Designing a minibinder against an HU family DNA-binding protein

How does a small helical protein cover a broad, oily surface while satisfying the polar groups along its edge? That is the problem posed by our target, an HU family DNA-binding protein from an unclassified Pseudoalteromonas. Its helices and strands present aliphatic and aromatic side chains, bordered by amides, charges and exposed backbone. Every structure and outcome here comes from computation, and none has been measured.

The target sequence is: MVKLKVNIKNLKTLAIAMAEQNNDFDVEKCEKAIQIILEKISNGIAKGDKTDIRQFGTITPVVYEPALRRNPATGDFVAKGYTVKAHFRPATKLKNMVA

Our starting binder, 88 residues long, is: SEEKERRLRALLRQALENFQEAVRRLSVGDPNYDRNLQIVVLALIALAGVVDAFKKYKNGEISVDEAIRIAESILKRYEEIVAEIRSQ

Modelled complex:
């Protein structure tokens, strides 16, 4: 359960490297922001909700219904393995930066 | 120069592609879900840092050379951390 267990070692290492590049990047603020972002993404996917990441775009859960299978003993159809994945749609401004 | 701006945009594109790849790996019920979510957040942090460097260059706050140095440093560190995570 990722939102209750933050692997701050790896995230903190990258945040420190970024703080060296940006005076506004206080390490304590980075840790809090990391936890908020992690929880926001995890909760959105769990609820089937979009996650808006301001200035960057939107993470959208996508439900795939791969197959129905028949139970040979009863003849009933059994829903087999709904898959919930995620897609990121970049904001127009971000797409223009990378163009 | 035009060549250096093309390099900077390529680094920004790489950061975006890293983030999109990380998000595509998220699948509910995957035994690696928690690890993949960590990598998504790492890729987002890296992307935000590279975007910040690009904006500072476009605003005249830093040179294109400095923006490239910052972007390369961030992406190198991101790649090292992700490689370590995936080797576990």
């Amino acid at each position: 359960m990722v939102k209750l267990k933050v692997n701050i070692k790896n995230l903190k290492t990258l945040a420190i490297a970024m703080a060296e590049q940006n005076n506004d990047f206080d390490v304590e603020k980075c840790e809090k922001a990391i936890q908020i972002i992690l929880e926001k993404i995890s909760n959105g996917i769990a609820k089937g909700d979009k996650t808006d990441i301001r200035q960057f775009g939107t993470i959208t859960p996508v439900v795939y219904e791969p197959a129905l299978r028949r139970n040979p003993a009863t003849g009933d159809f059994v829903a087999k393995g709904y898959t919930v994945k995620a897609h990121f749609r970049p904001a127009t401004k971000l797409k223009n930066m990378v163009a | 120069s035009e060549e250096k701006e093309r390099r900077l945009r390529a680094l920004l594109r790489q950061a975006l592609e890293n983030f999109q790849e990380a998000v595509r790996r998220l699948s509910v019920g995957d035994p690696n879900y928690d690890r993949n979510l960590q990598i998504v957040v790492l890729a987002l942090i890296a992307l935000a840092g590279v975007v910040d460097a690009f904006k500072k260059y476009k605003n005249g706050e830093i040179s294109v050379d400095e923006a490239i140095r910052i972007a390369e440093s961030i992406l190198k560190r991101y790649e090292e951390i992700v490689a370590e995570i995936r080797s576990q």

The binder's first helix lies against target F88, M97 and V98, and the following loop runs beside the target strand around V84. Its second helix meets target L11, L14, M18, L38 and F56, while its third follows the target helix from N10 to Q21. Each step makes one or more mutations in the incumbent, the best binder so far.

Step 1. We begin with V23A/Q38E/A48I, which is predicted to be harmful. Binder V23 rests against target I59, A86, H87 and F88, whereas alanine only grazes A86 and F88. Binder residue 38 trades target N7 and L11 for V6 and a hydrogen bond to N10, and residue 48 stays on target F56. The lost packing at 23 is a plausible cause, though these mutations are not separated. We keep the starting design.

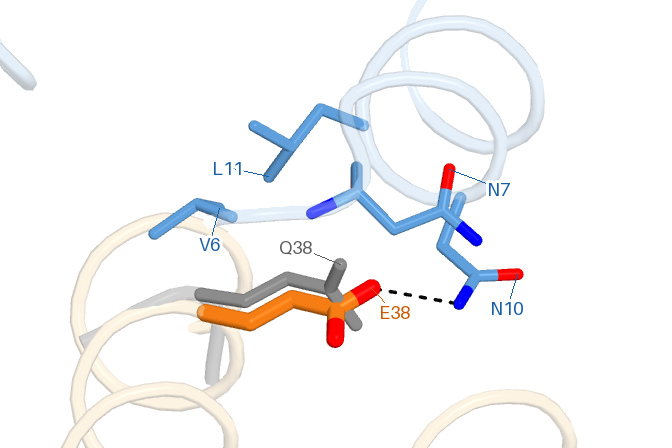
Q38E is shown with the old side chain in gray, the new one in orange, and target V6, N7, N10 and L11 in blue. The close-ups each come from a single predicted structure, whose polar contacts are dashed; the text counts only contacts that most of the models share.

Step 2. L12F/D34N is also predicted to be harmful, and we set it aside. Phenylalanine keeps the leucine's contacts with target M97 and V98 and adds L94. Binder residue 34, previously without a steady partner, now touches target K5. These added contacts do not explain the decline.

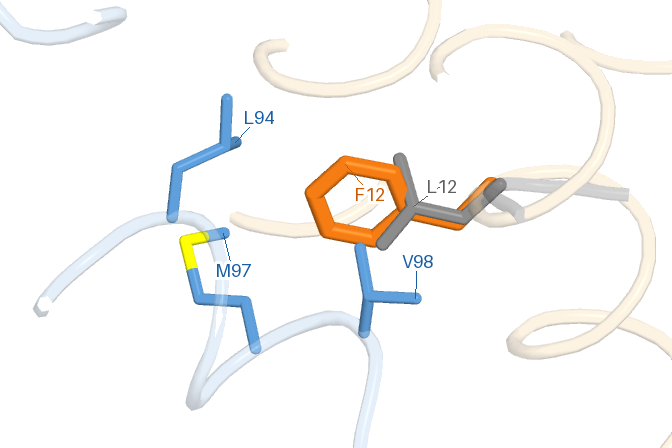
L12F appears beside target L94, M97 and V98.

Step 3. For F19L/F54V/I70V, the prediction is a harmless change with no gain, so the incumbent stays. The smaller side chains still reach target F88, M97 and Q21, respectively, while binder R9 moves its hydrogen bond from the backbone of target M97 to that of A99. Neither aromatic ring seems essential.

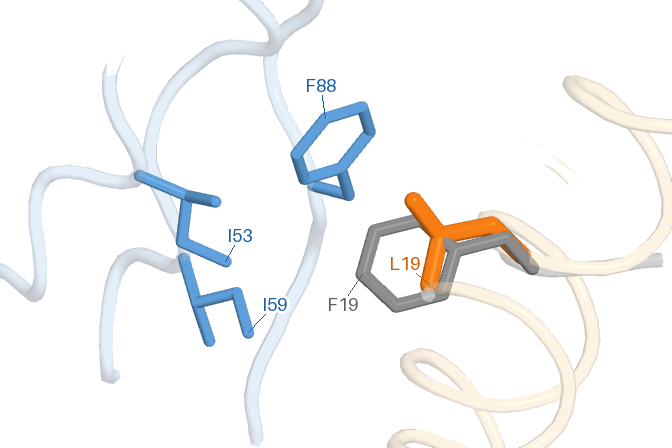
F19L is drawn with target I53, I59 and F88.

Step 4. L12I alone is predicted to be harmless, without displacing the incumbent. Isoleucine holds on to target V98 but lets go of M97, and binder Q38 loses target L11. This first-helix position apparently tolerates another aliphatic side chain of the same size.

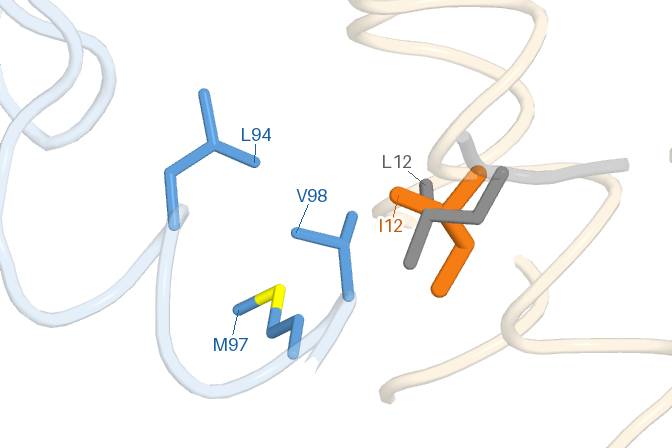
Target L94, M97 and V98 are shown around L12I.

Step 5. R24L/S27T/V51I is predicted to be very harmful and is dropped. Binder residue 24 still only brushes target A86, and residue 27 remains against K85. In the second helix, isoleucine at 51 adds target L94 to the valine's F56 and M97. Crowding there is conceivable, as is strain from a branched residue in the loop, but the contacts identify no clear culprit.

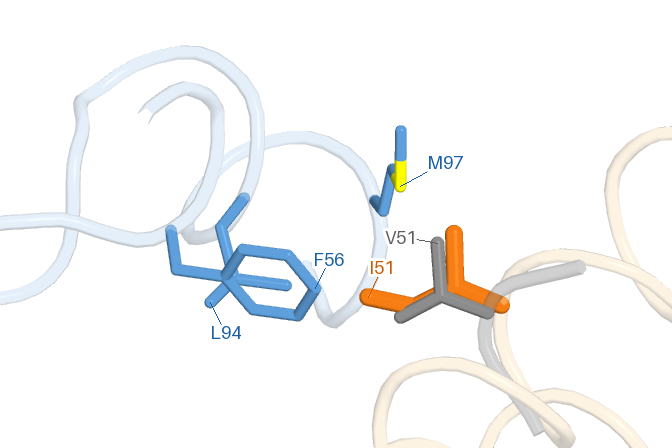
V51I is seen with target F56, L94 and M97.

Step 6. S27D/Q38E is predicted to be helpful, and both mutations enter the incumbent. The aspartate stays against target K85, where its negative charge may suit the lysine, and adds a hydrogen bond to T83. The backbone of binder G29 also bonds to target T83, and binder S73 to target Q21. The glutamate leaves target N7 and L11 for V6 and a hydrogen bond to N10. Better polar pairing probably contributes, though Q38E also belongs to the losing set in step 1, and neither mutation is tested alone.

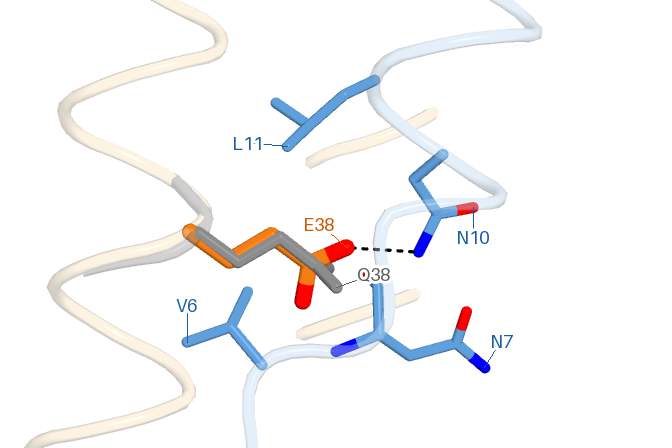
Q38E is pictured near target V6, N7, N10 and L11.

Step 7. With F19M, the predicted effect is neutral, and we retain phenylalanine. Methionine keeps target F88 but loses I59. The hydrogen bonds from binder D27 and G29 to target T83 also disappear, which cautions us against crediting those bonds alone for the previous gain.

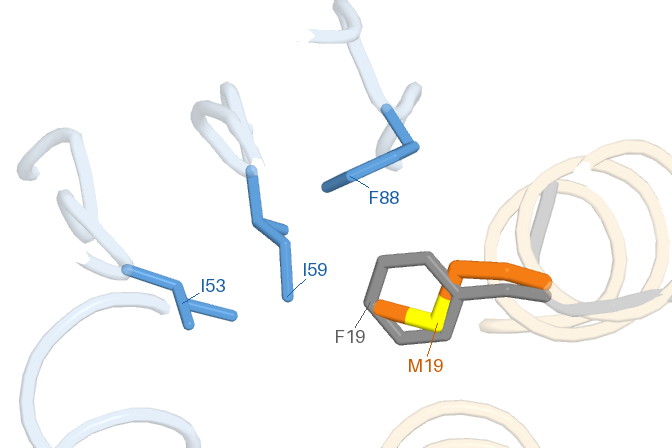
F19M appears with target I53, I59 and F88.

Step 8. K56G is predicted to be harmless, but is not adopted. The lysine, in the second helix, makes a hydrogen bond to target N22 and a salt bridge with D24. Glycine makes neither, and binder D52 loses its own bond to N22. These polar contacts may be worth little because water competes for them.

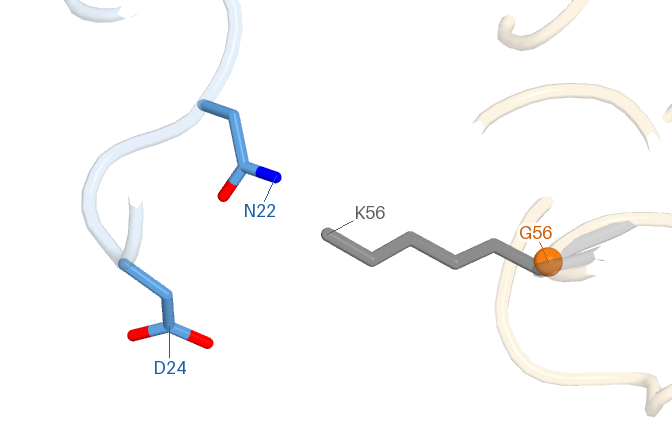
K56G is drawn beside target N22 and D24.

Step 9. Next comes L26I/I45L/D52Q, which is predicted to be helpful and becomes the incumbent. At binder position 45, leucine keeps target L14, M18 and I34, gives up L11, and reaches A15 and C30. Binder residue 26 still rests on target A86, and residue 52 still bonds to N22. Leucine may fit this hydrophobic patch better, and glutamine removes a negative charge in the vicinity of target D24, but we cannot divide the credit. Nearby, binder V41 picks up target I34.

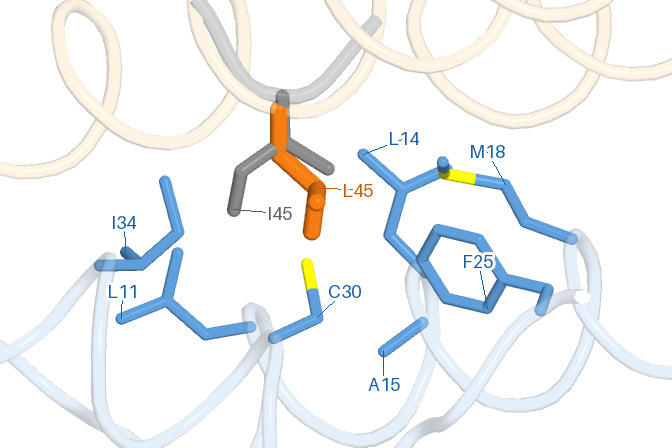
I45L is shown among target L11, L14, A15, M18, F25, C30 and I34.

Step 10. V41G is predicted to be helpful, and we carry it forward. The valine, in the second helix, presses against target L11, I34 and L38, which glycine scarcely reaches. Here the credit belongs to a single mutation, and it is surprising, since glycine sacrifices hydrophobic contact and usually destabilizes a helix. Perhaps removing the branched side chain lets the helix settle more comfortably against the target, although the contacts do not establish that.

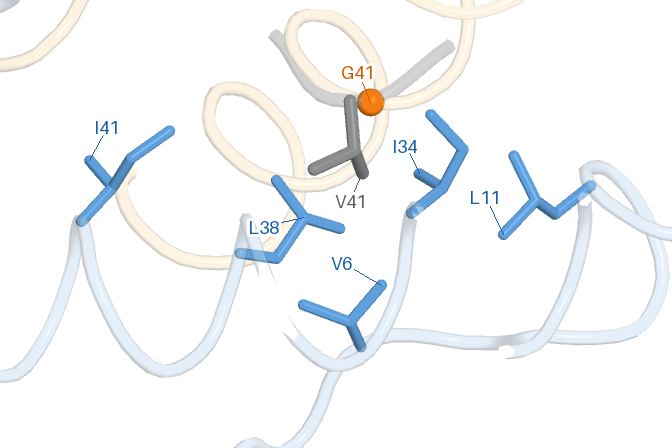
V41G is seen with target V6, L11, I34, L38 and I41.

Step 11. The prediction for L12P/L42F/Q52R is harmful, so the incumbent stands. Proline loses target M97 and hardly meets V98, and binder R9 loses its bond to the M97 backbone, perhaps because proline distorts the first helix. Phenylalanine at 42 exchanges target L14 for V6, while binder E38 loses its bond to N10. Arginine at 52 lies against target Q21 instead of bonding to N22. Any of these could contribute.

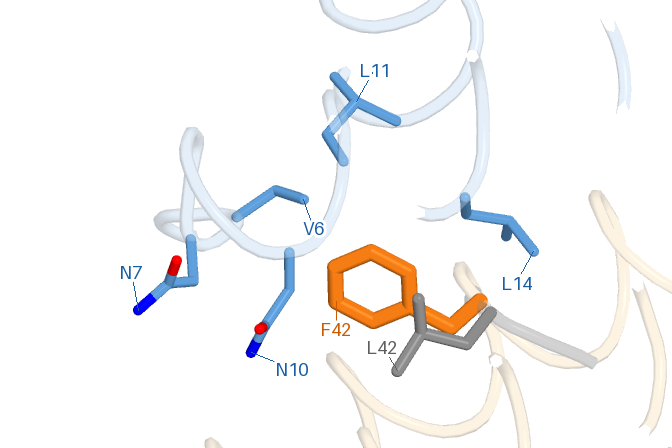
L42F is pictured with target V6, N7, N10, L11 and L14.

Step 12. L12F/I26F is predicted to be severely harmful and is discarded. Phenylalanine at 12 again adds target L94. At 26, the ring meets target I45 and A86 just as isoleucine does, but binder D27, V28 and G29 all lose their contacts with target T83. The bulkier residue may displace the loop, though step 7 suggests that losing those hydrogen bonds is not a sufficient explanation.

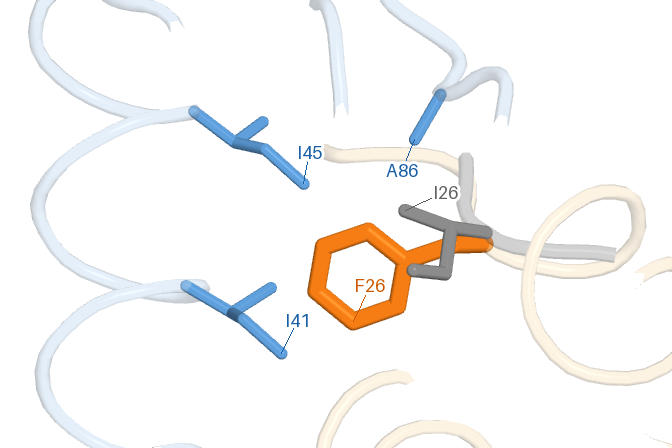
I26F appears alongside target I41, I45 and A86.

Step 13. For L12K/L45F, a large harmful effect is predicted, and we keep neither mutation. Lysine swaps packing against target M97 for a bond to its backbone. Meanwhile, binder R9 and R13 lose their bonds to the target backbone, and binder L16 leaves F88. Phenylalanine at 45 adds target L11 and C30 to the leucine's partners. The ring may overfill that space, or the charge at 12 may unsettle the first helix.

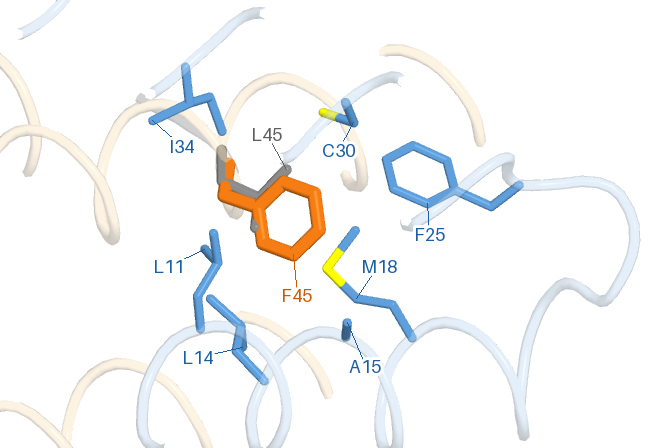
L45F is drawn among target L11, L14, A15, M18, F25, C30 and I34.

Step 14. K56R is predicted to be harmless and leaves the incumbent in place. Arginine preserves the charge, yet loses the salt bridge with target D24 and only skims N22. As in step 8, the lysine's contacts appear dispensable.

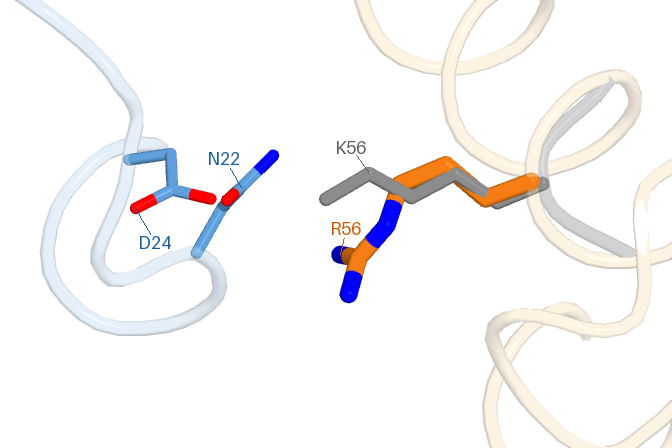
Target N22 and D24 are shown next to K56R.

Step 15. L12F/V23Q comes out as harmful in the prediction and is not kept. Glutamine bonds to the backbone of target F88 but gives up the valine's contacts with A86 and H87. Phenylalanine again reaches target L94, while binder L16 loses target F88 and binder V51 loses M97. Every set containing L12F or replacing V23 fares worse, although neither change is ever made alone.

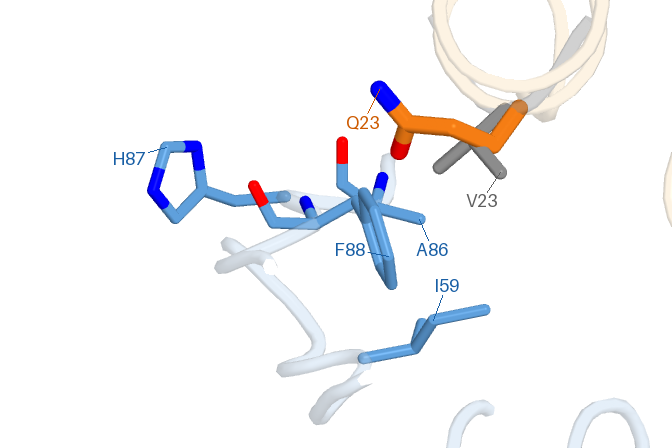
V23Q is seen beside target I59, A86, H87 and F88.

Step 16. L16Y is predicted to make no real difference, so leucine stays. Tyrosine extends this first-helix position from target F88 and V98 to P90 and L94 as well. Binder R13 and Q20 gain bonds to the backbone of target A99 and F88, respectively. There seems to be room for a ring, but the extra contacts bring no computed advantage.

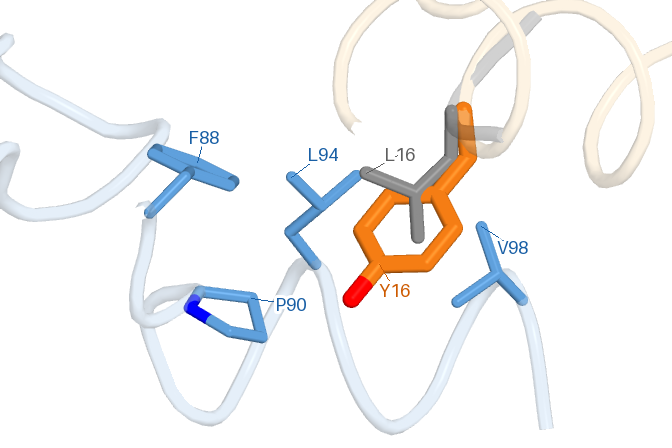
L16Y is pictured with target F88, P90, L94 and V98.

Step 17. F54Y is predicted to be harmless, and the incumbent is unchanged. Either ring lies against target M97, and the added hydroxyl finds no hydrogen-bonding partner on the target, which fits the neutral result.

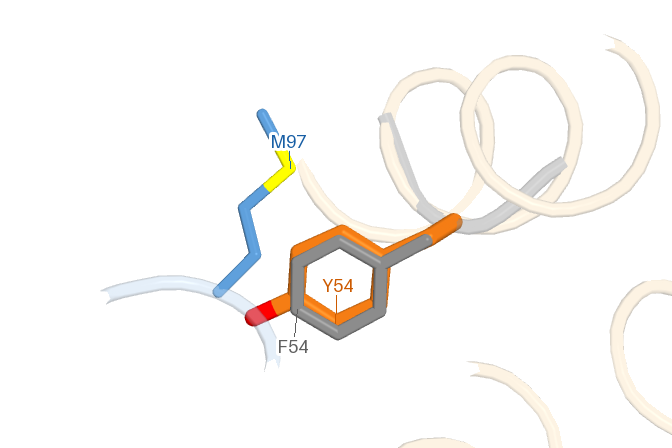
F54Y appears next to target M97.

Step 18. For K56M, the prediction is again harmless, and we keep lysine. Methionine only brushes target N22 and D24, replacing the hydrogen bond and salt bridge, and binder Q52 loses its bond to N22. Glycine, arginine and methionine thus all suggest that this position is undemanding.

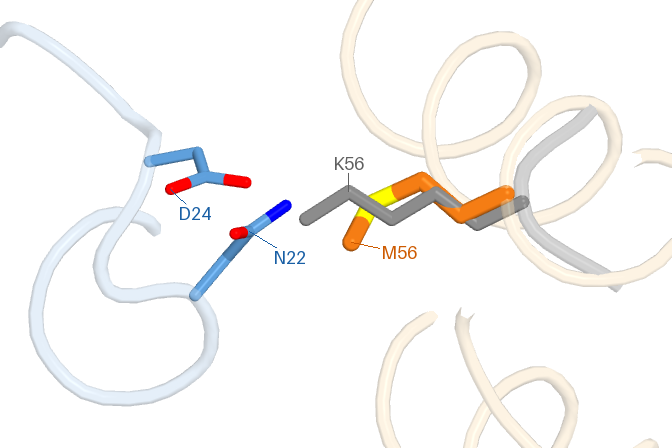
K56M is drawn with target N22 and D24.

The best design overall is the incumbent from step 10, carrying L26I/S27D/Q38E/V41G/I45L/D52Q. It is predicted to be far better than the starting binder, and its interface is modelled with confidence.

Its sequence is: SEEKERRLRALLRQALENFQEAVRRIDVGDPNYDRNLEIVGLALLALAGVVQAFKKYKNGEISVDEAIRIAESILKRYEEIVAEIRSQ

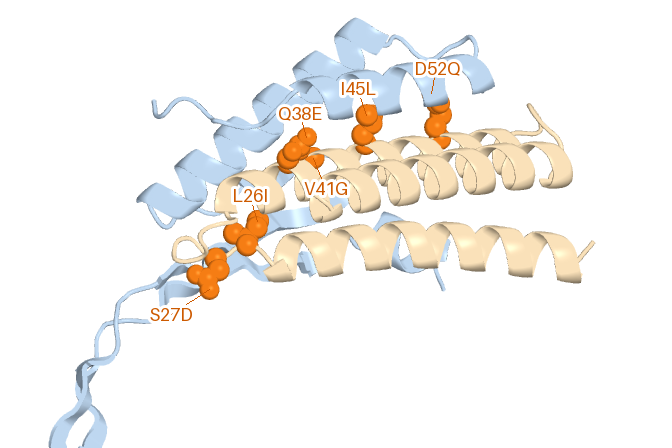
The whole final complex shows the target in pale blue and the binder in pale orange, with side chains that differ from the start as orange spheres.

So what does this target want? The predictions favor a hydrophobic second helix with carefully placed bulk. Binder L37, L42, L44, L45, L47 and V51 cover the target's nonpolar surface, including L14, M18, I34, L38 and F56. Glycine is favored over valine at binder position 41, the only gain traced to a single mutation. Leucine at 45 belongs to an improving set, whereas phenylalanine there and isoleucine at 51 each accompany a large predicted loss.

Along the binder's first helix, the predictions favor leucine or isoleucine at 12, near target V98, and valine at 23, against target A86 to F88. In the loop, they favor isoleucine at 26 and aspartate at 27, with the backbone of binder V28 paired to target V84. Glutamate at 38 and glutamine at 52 supply polar partners for target N10 and N22, each as part of a helpful combination.

The changes to avoid, on the evidence of combined mutations, are phenylalanine, proline or lysine at binder position 12, alanine or glutamine at 23, and rings at 26, 42 or 45. Binder positions 16, 19, 54 and 56 accept the replacements tried without improving. Across this site, the predictions favor side chains that fit the available space, and added contact alone is a poor guide.